Client: The target is the N-terminal MaoC-like dehydratase domain-containing protein from Virgibacillus dokdonensis, possibly just one domain of it: MRYRQQIKLTNAWIKRYAQSIGAPLQQKNNAFIAPSTMPTIFWQCFPNPPLHNCVVIHGSQQFIYSKPLVSGMVLDCELTLVKRKKLDTYTFFVFELTCKYNNCICVVSTITLKQVGVSTEVKSNK

The starting design is a 93-residue minibinder: MSLEEEIREMYKELAAEVDKNLSEEERANIEIDLSVSQLSENEVEVTIVVRDRDDDDDDEDADEEVVITSGGRRIIIERSSSGKRRFRLVLNL

The predicted pose of the binder on its target:
């Protein structure tokens, strides 16, 4: 399963994110630098039902940076479902989001999600 | 406030502290790990780890600093000799 989306890093969006977390707004060469945790909200840009249909307790995330994200970038992003495993009480998902600028990787995000309280098949016998 | 909402607020407090502690040069080649752990029946820990992508994170030497947020939470910051940093917040349930 693979989804592609362009993500525009606007001045306004970076400012709103920095403000929402209480982080200082940093600037270089007339561009705002995205706070390092900003990829946490990139998932919202994808209309993929598995991400939007889950009532999810956040599990873990990893960001691997090769280039800082700055305002003015239009990122070419690809979301891939890497792993899905059903367990008795929850479903385990691993997604990978690769964000490129000018065909060079800027950040690769990996998110591990546990779907709790949204139906997976519950099996009482093993 | 639900546990999920409280964890989200703890992540925000940690994320802000992380960005105060990152230099411009560091932002170009780092790995960031965010996680939640249940330490005990009554304790949840939210952690952000920042390290250079090329570093070994097995260092034993760590300096510890405590930061009090405006909301009164205690952030524990550990810094290894390699430059790895661990930002931790504990919630007592």
């Amino acid at each position: 399963m693979r989804y592609r989306q362009q993500i525009k890093l606007t001045n306004a969006w970076i400012k709103r994110y920095a403000q929402s977390i209480g982080a200082p707004l940093q600037q270089k060469n007339n561009a705002f630098i995205a706070p390092s945790t900003m990829p946490t909200i990139f998932w919202q840009c994808f209309p993929n039902p598995p991400l939007h249909n889950c009532v999810v307790i956040h599990g873990s995330q990893q960001f691997i940076y090769s280039k800082p994200l700055v305002s003015g970038m239009v990122l070419d992003c690809e979301l891939t479902l890497v792993k899905r495993k059903k367990l008795d009480t929850y479903t385990f998902f691993v997604f990978e989001l690769t964000c490129k600028y000018n065909n060079c990787i800027c950040v690769v995000s990996t998110i591990t999600l546990k779907q709790v309280g949204v139906s997976t098949e519950v099996k009482s016998n093993k | 406030m639900s546990l999920e909402e409280e964890i989200r607020e703890m992540y925000k407090e940690l994320a802000a502290e992380v960005d105060k502690n990152l230099s411009e040069e560091e932002r170009a080649n780092i790995e960031i790990d965010l996680s939640v752990s249940q330490l005990s029946e009554n304790e949840v820990e939210v952690t952000i780890v920042v390290r250079d992508r090329d570093d070994d994170d097995d260092d034993e030497d760590a300096d510890e600093e405590v930061v009090i947020t405006s909301g009164g939470r205690r952030i524990i910051i550990e810094r290894s000799s390699s430059g790895k940093r661990r930002f931790r917040l504990v919630l007592n349930l």

Where do they meet?

Consultant: The binder's first strand, from I30 to L34, pairs with the target strand carrying Q61, F63 and Y65. Its first helix lies against target I21 to P24 and P35 to T37, and the loop between helix and strand reaches target Q26, K28 and P68. All structures and outcomes here are computed predictions, untested by experiment.

Client: If we introduce R27->D in the first round, should we expect the binder to improve?

Consultant: No, expect a steep decline. In the binder's loop, R27 hydrogen-bonds to target Q26, whereas the aspartate variant has no reliable placement on the target. A short, negative side chain may be unable to fill that role.

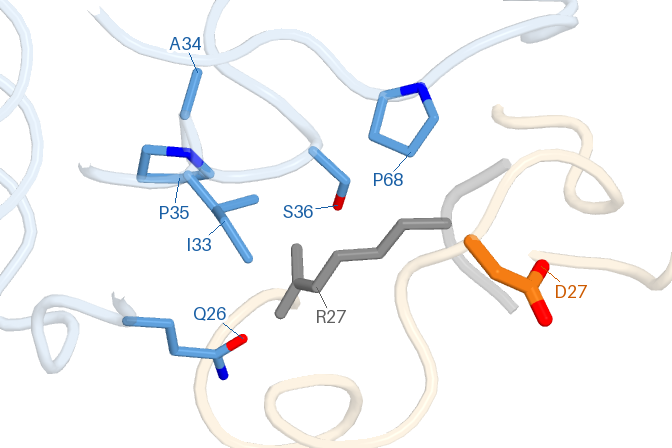
R27->D near target Q26, I33 and S36, with the old side chain gray, the new one orange and target residues blue. Here and below, any dashes link polar atoms that lie close in one sampled model; the text counts only contacts that most of the models share.

Client: Is any binding benefit predicted from I32->Y?

Consultant: None. It's a serious predicted liability. Binder I32 rests against target S36 and F63 and pairs with the F63 backbone. With tyrosine, no convincing complex emerges, perhaps because the ring is too large to fit between the partners.

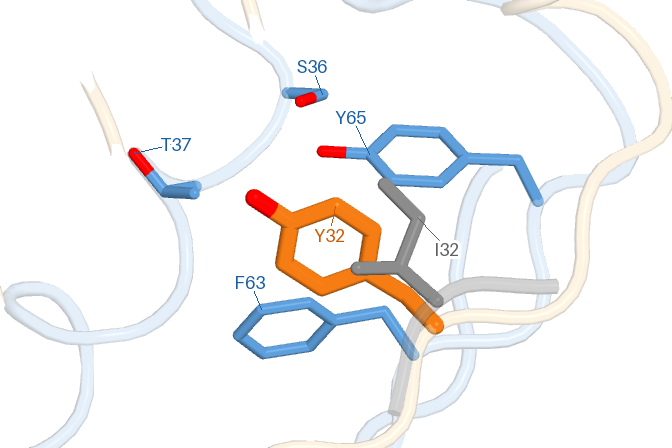
I32->Y beside target S36, T37, F63 and Y65.

Client: Is it correct to say that R27->H with I32->V outperforms the running best?

Consultant: Correct, as predicted, and the pair becomes the running best. H27 keeps the hydrogen bond to target Q26 and adds packing on target I33 and S36. The smaller V32 lets go of S36 but holds F63. Elsewhere, the binder's helix gains contact with target G22 and P24, and its L22 forms a backbone hydrogen bond to Q26, while its E24 loses a salt bridge to target K28. Neither swap can take the credit alone.

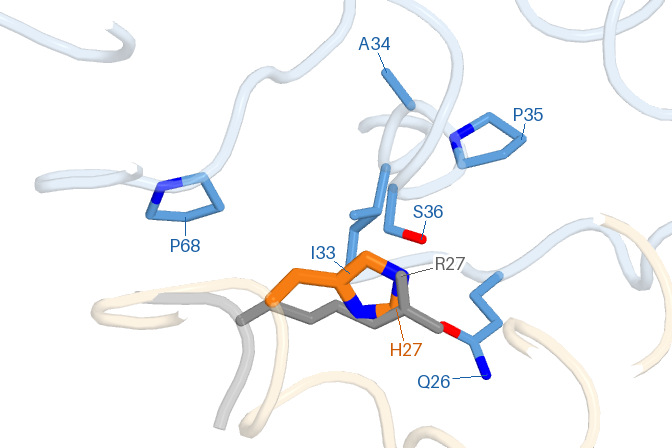
R27->H among target Q26, I33, S36 and P68.

Client: Would E25->M make a stronger or a weaker candidate?

Consultant: Much weaker, the predictions suggest. Loop residue E25 has no lasting contact with the target, yet methionine leaves the binding arrangement uncertain. The contacts don't explain this.

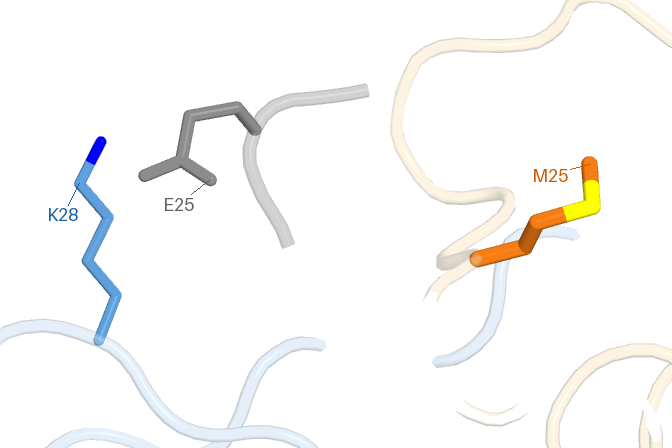
E25->M near target K28, with the variant laid onto the earlier design's pose.

Client: Should we expect an improvement from A28->G?

Consultant: Yes, improvement is expected, and G28 joins the running best. Alanine leans on target P68, while glycine instead makes a backbone hydrogen bond with target K67. Having no side chain probably lets the loop bend closer and extend the pairing of the two backbones.

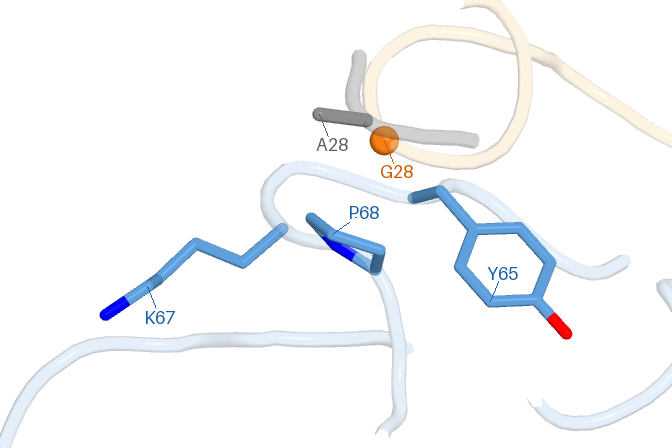
A28->G alongside target Y65, K67 and P68.

Client: Any binding benefit from E24->S?

Consultant: No predicted benefit, no harm, so glutamate stays. Either side chain only grazes target Q26, Q27 and I33, which suggests this loop position is contributing little.

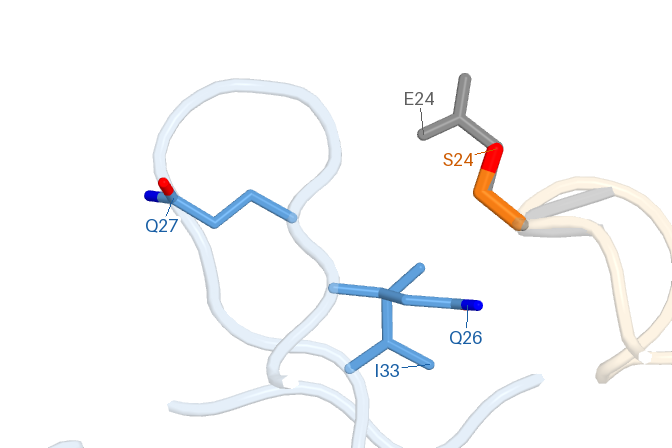
E24->S near target Q26, Q27 and I33.

Client: Does K20->S outperform the running best?

Consultant: No, it is predicted to underperform. In the binder's helix, K20 lies against target P24, which serine hardly reaches. Binder D19 picks up packing on target S36, apparently without compensating. Lysine's long hydrocarbon stem likely makes a good cover for the proline ring.

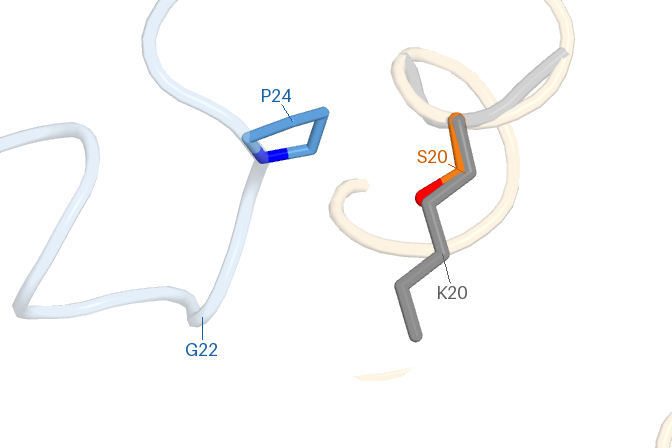
K20->S beside target G22 and P24.

Client: Would V36->A be stronger or weaker?

Consultant: Neither; it seems equivalent in the predictions, and valine stays. Farther along the binder's strand, V36 brushes target G59, and alanine brushes target H58 and G59. There seems to be little packing to lose here.

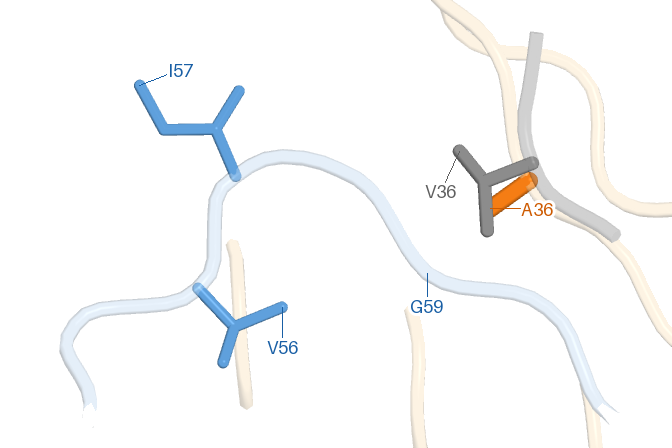
V36->A near target V56, I57 and G59.

Client: If we introduce A16->K and G28->A together, should the binder improve?

Consultant: No, expect a decline. Lysine in the helix touches target G22, as alanine does. Restoring A28 trades the backbone bond with target K67 for the old contact with P68, and binder D19 slips off target P24. Undoing the helpful glycine plausibly accounts for the drop, so lysine's own effect is unclear.

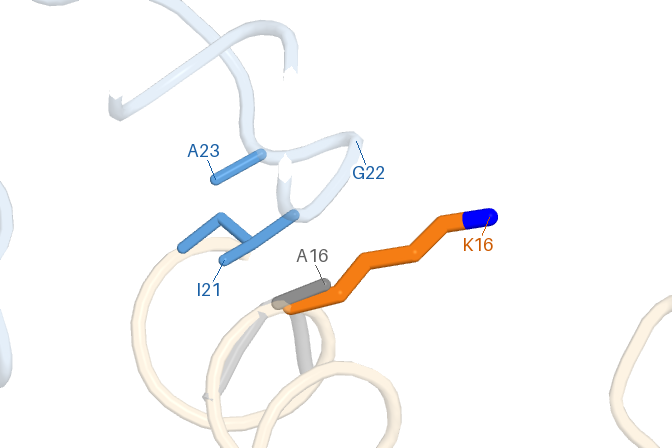
A16->K against target I21, G22 and A23.

Client: Is there a binding benefit from H27->Q?

Consultant: None. It's a predicted liability. Glutamine preserves the hydrogen bond to target Q26 but loses histidine's packing on target I33 and S36. Binder E24 gains contact with target K28 and I33, while binder D19 leaves target P24. The hydrogen bond alone seems insufficient, and the flat ring probably matters for filling this space.

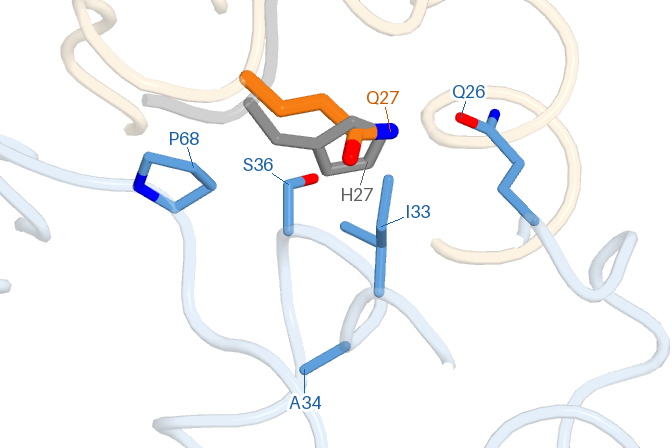
H27->Q among target Q26, I33, S36 and P68.

Client: Is it correct that R8->P with A16->P beats the running best?

Consultant: Incorrect; predicted performance is on par, and neither is kept. R8 has no steady partner, and P8 just skims target T40. P16 broadens alanine's contact with target G22 to include I21 and A23. Binder I7 now meets target Y17, I21 and T40, while binder K12 leaves I21. Prolines tend to disrupt helices, which may offset the added packing.

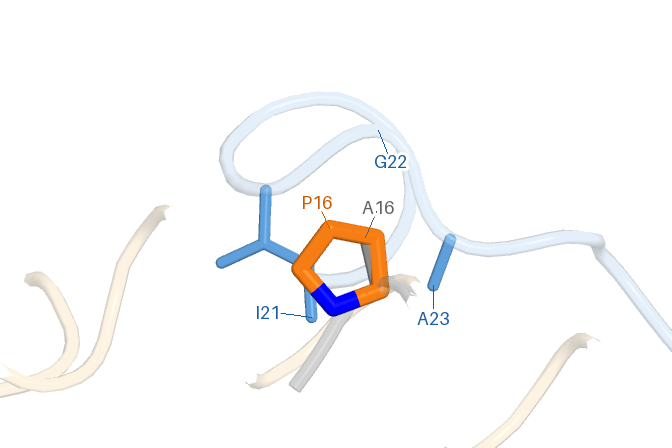
A16->P against target I21, G22 and A23.

Client: Would A16->Y with H27->L be a stronger or a weaker candidate?

Consultant: Far weaker, by prediction. Tyrosine adds target A23 to the G22 contact. Leucine sits against target S36 and P68, but gives up I33 and cannot hydrogen-bond to Q26 through its side chain. Binder D19 gains packing on S36, yet both it and K20 lose target P24, and G28 loses its bond with target K67. Either swap could be disturbing the fit of helix and loop.

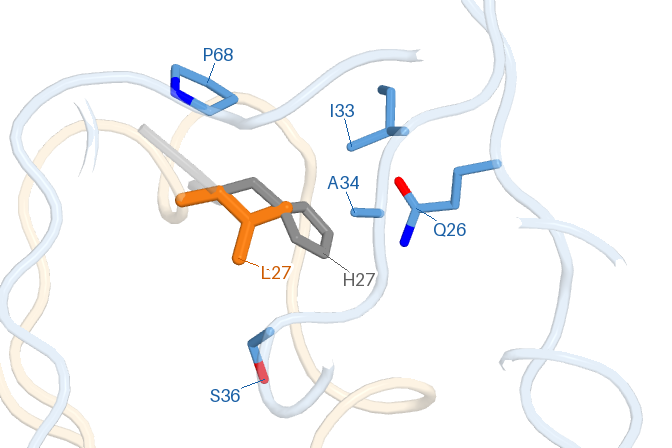
H27->L among target Q26, I33, S36 and P68.

Client: Should we expect E24->V to improve things?

Consultant: No, expect no meaningful change, so E24 remains. Where glutamate makes only glancing contact, valine nestles against target Q26, K28 and I33. Together with the serine result, this suggests a tolerant position where extra packing earns little.

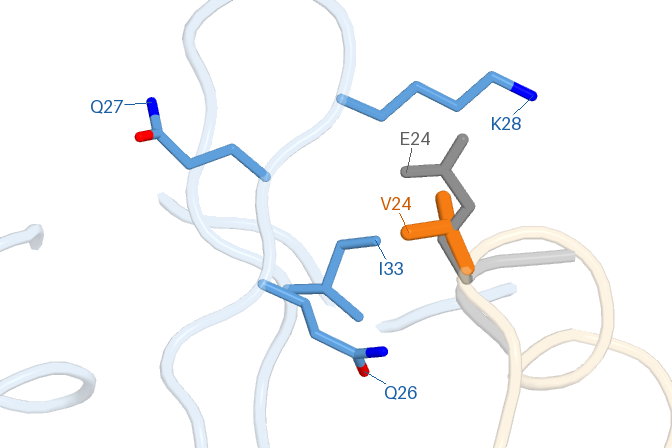
E24->V beside target Q26, Q27, K28 and I33.

Client: Any binding benefit from D19->E with E31->V?

Consultant: Yes, a predicted benefit, and both enter the running best. E19 retains aspartate's packing on target P24 and P35 and its hydrogen bonds to the S36 side chain and backbone. It adds contact with target A23 and a backbone hydrogen bond to Q26. On the binder's strand, V31 touches target Q62 as well as I64, which glutamate already reaches. Binder E24 also gains a backbone bond to Q26, while H27 loses its own bond there. Glutamate's extra length and valine's preference for strands could both help, but their effects aren't separated.

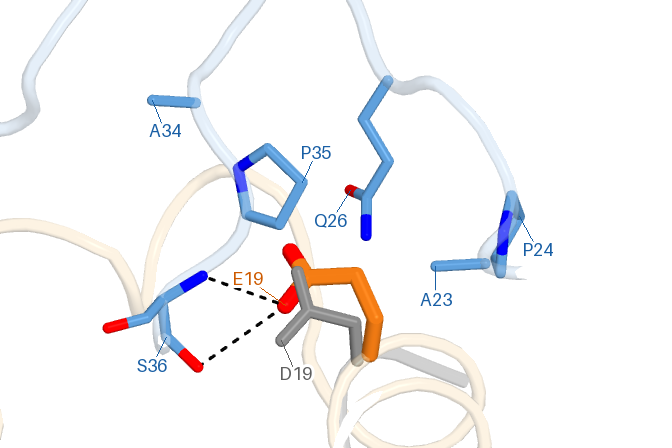
D19->E among target A23, P24, Q26, P35 and S36.

Client: Does S23->R outperform the running best?

Consultant: No, it is predicted to be on par, and serine stays. Both residues make only faint contact with target Q26 from the binder's loop, so the longer, charged side chain appears to find no useful partner.

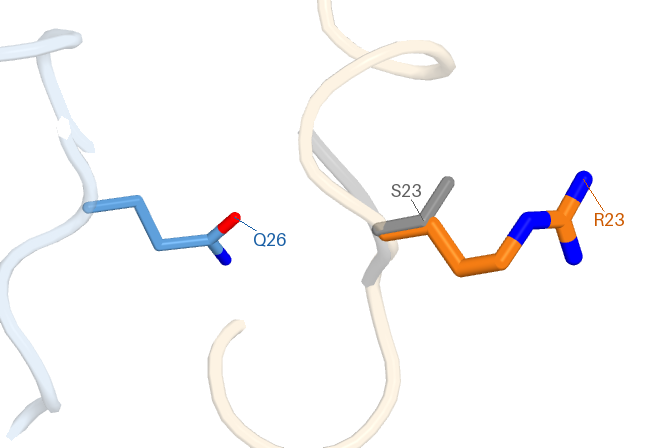
S23->R near target Q26.

Client: Stronger or weaker with I30->K and I48->L?

Consultant: Much weaker, it seems from the predictions. K30 keeps isoleucine's backbone pairing and packing with target Y65, and even adds a hydrogen bond to target S36. Position 48, on the binder's second strand, only brushes target T37 either way, and binder A16 loses target G22. Tucking a charge into a hydrophobic spot may be costly, though leucine could also unsettle the binder's fold.

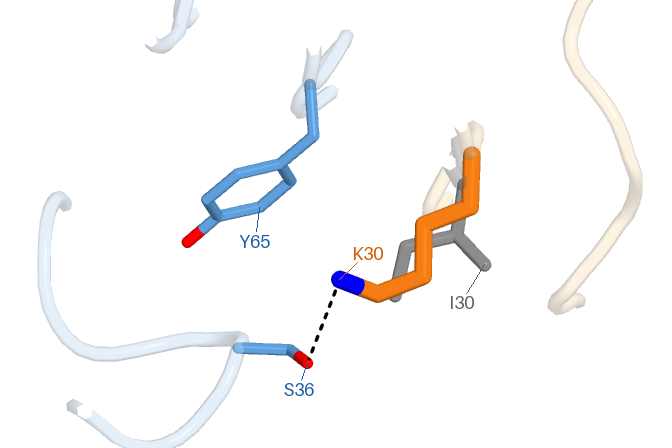
I30->K beside target S36 and Y65.

Client: If we introduce E19->D and L34->H, should we expect improvement?

Consultant: No, expect a decline. D19 still holds target P24, P35 and S36, but loses A23 and the backbone bond to Q26. H34 retains leucine's packing on target Q61 and F63 and its strand pairing, adding a hydrogen bond to the Q61 backbone. Binder H27 regains its bond to Q26, while E24 loses its own and A16 leaves A23. Shortening residue 19 or placing a polar ring beside F63 could each be responsible.

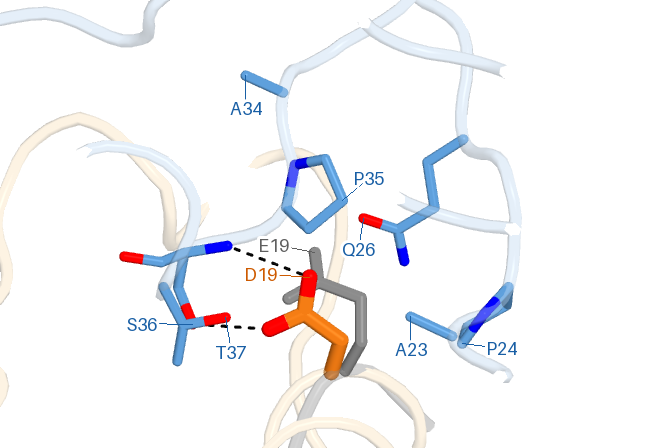
E19->D among target A23, P24, Q26, P35 and S36.

Client: Does D33->T bring any binding benefit?

Consultant: No benefit and no harm are predicted, so aspartate stays. On the binder's strand, threonine maintains the hydrogen bond to target Q62 but drops the packing against it. A small polar partner may be enough here.

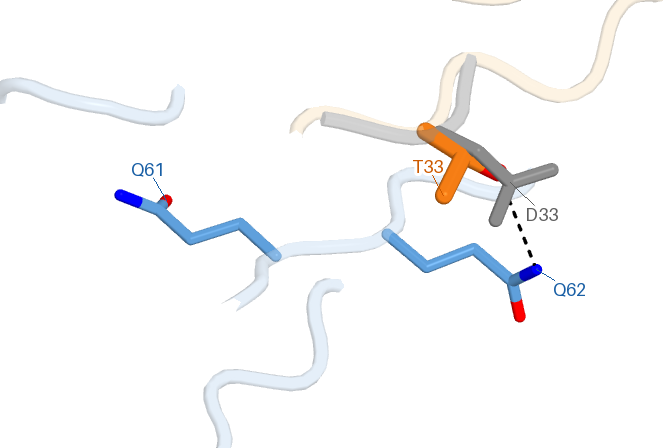
D33->T beside target Q61 and Q62.

Client: Which design comes out best overall?

Consultant: The one carrying D19->E, R27->H, A28->G, E31->V and I32->V. It is predicted to be far better than the start, with a confidently modelled interface: MSLEEEIREMYKELAAEVEKNLSEEEHGNIVVDLSVSQLSENEVEVTIVVRDRDDDDDDEDADEEVVITSGGRRIIIERSSSGKRRFRLVLNL

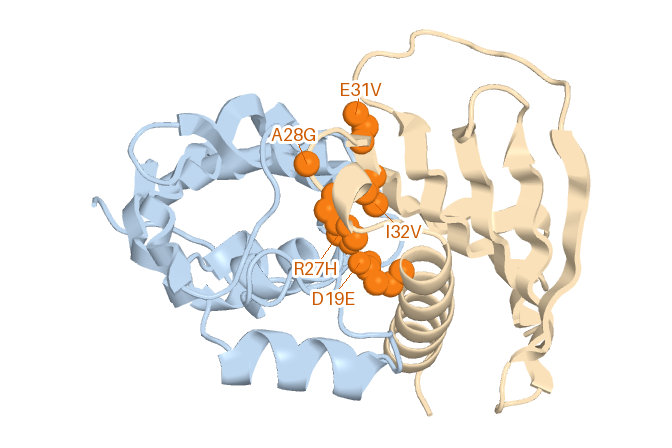
The final complex, with the target pale blue, the binder pale orange and side chains that differ from the start as orange spheres.

Client: So what does this target want from a binder?

Consultant: The predictions favor a strand paired with target Q61, F63 and Y65, carrying compact hydrophobic residues: I30, V31, V32 and L34. A small polar residue at binder 33 meets target Q62, and binder R53, never varied, supports the pairing at target I64 to S66. In the loop, they favor glycine at 28 to reach the target's K67 backbone, and histidine at 27 against target I33 and S36. In the helix, they favor E19, bonded to target S36 and Q26 in a design that also has V31, and a long side chain at 20 over target P24.

They disfavor aspartate or glutamine at binder 27, tyrosine at 32, serine at 20 and methionine at 25. Leucine at 27, lysine at 30, histidine at 34 and large residues at 16 are suspect, though each appears only in a losing pair. Binder positions 23, 24 and 36 tolerate the swaps tried, and added contacts alone don't guarantee better predicted binding.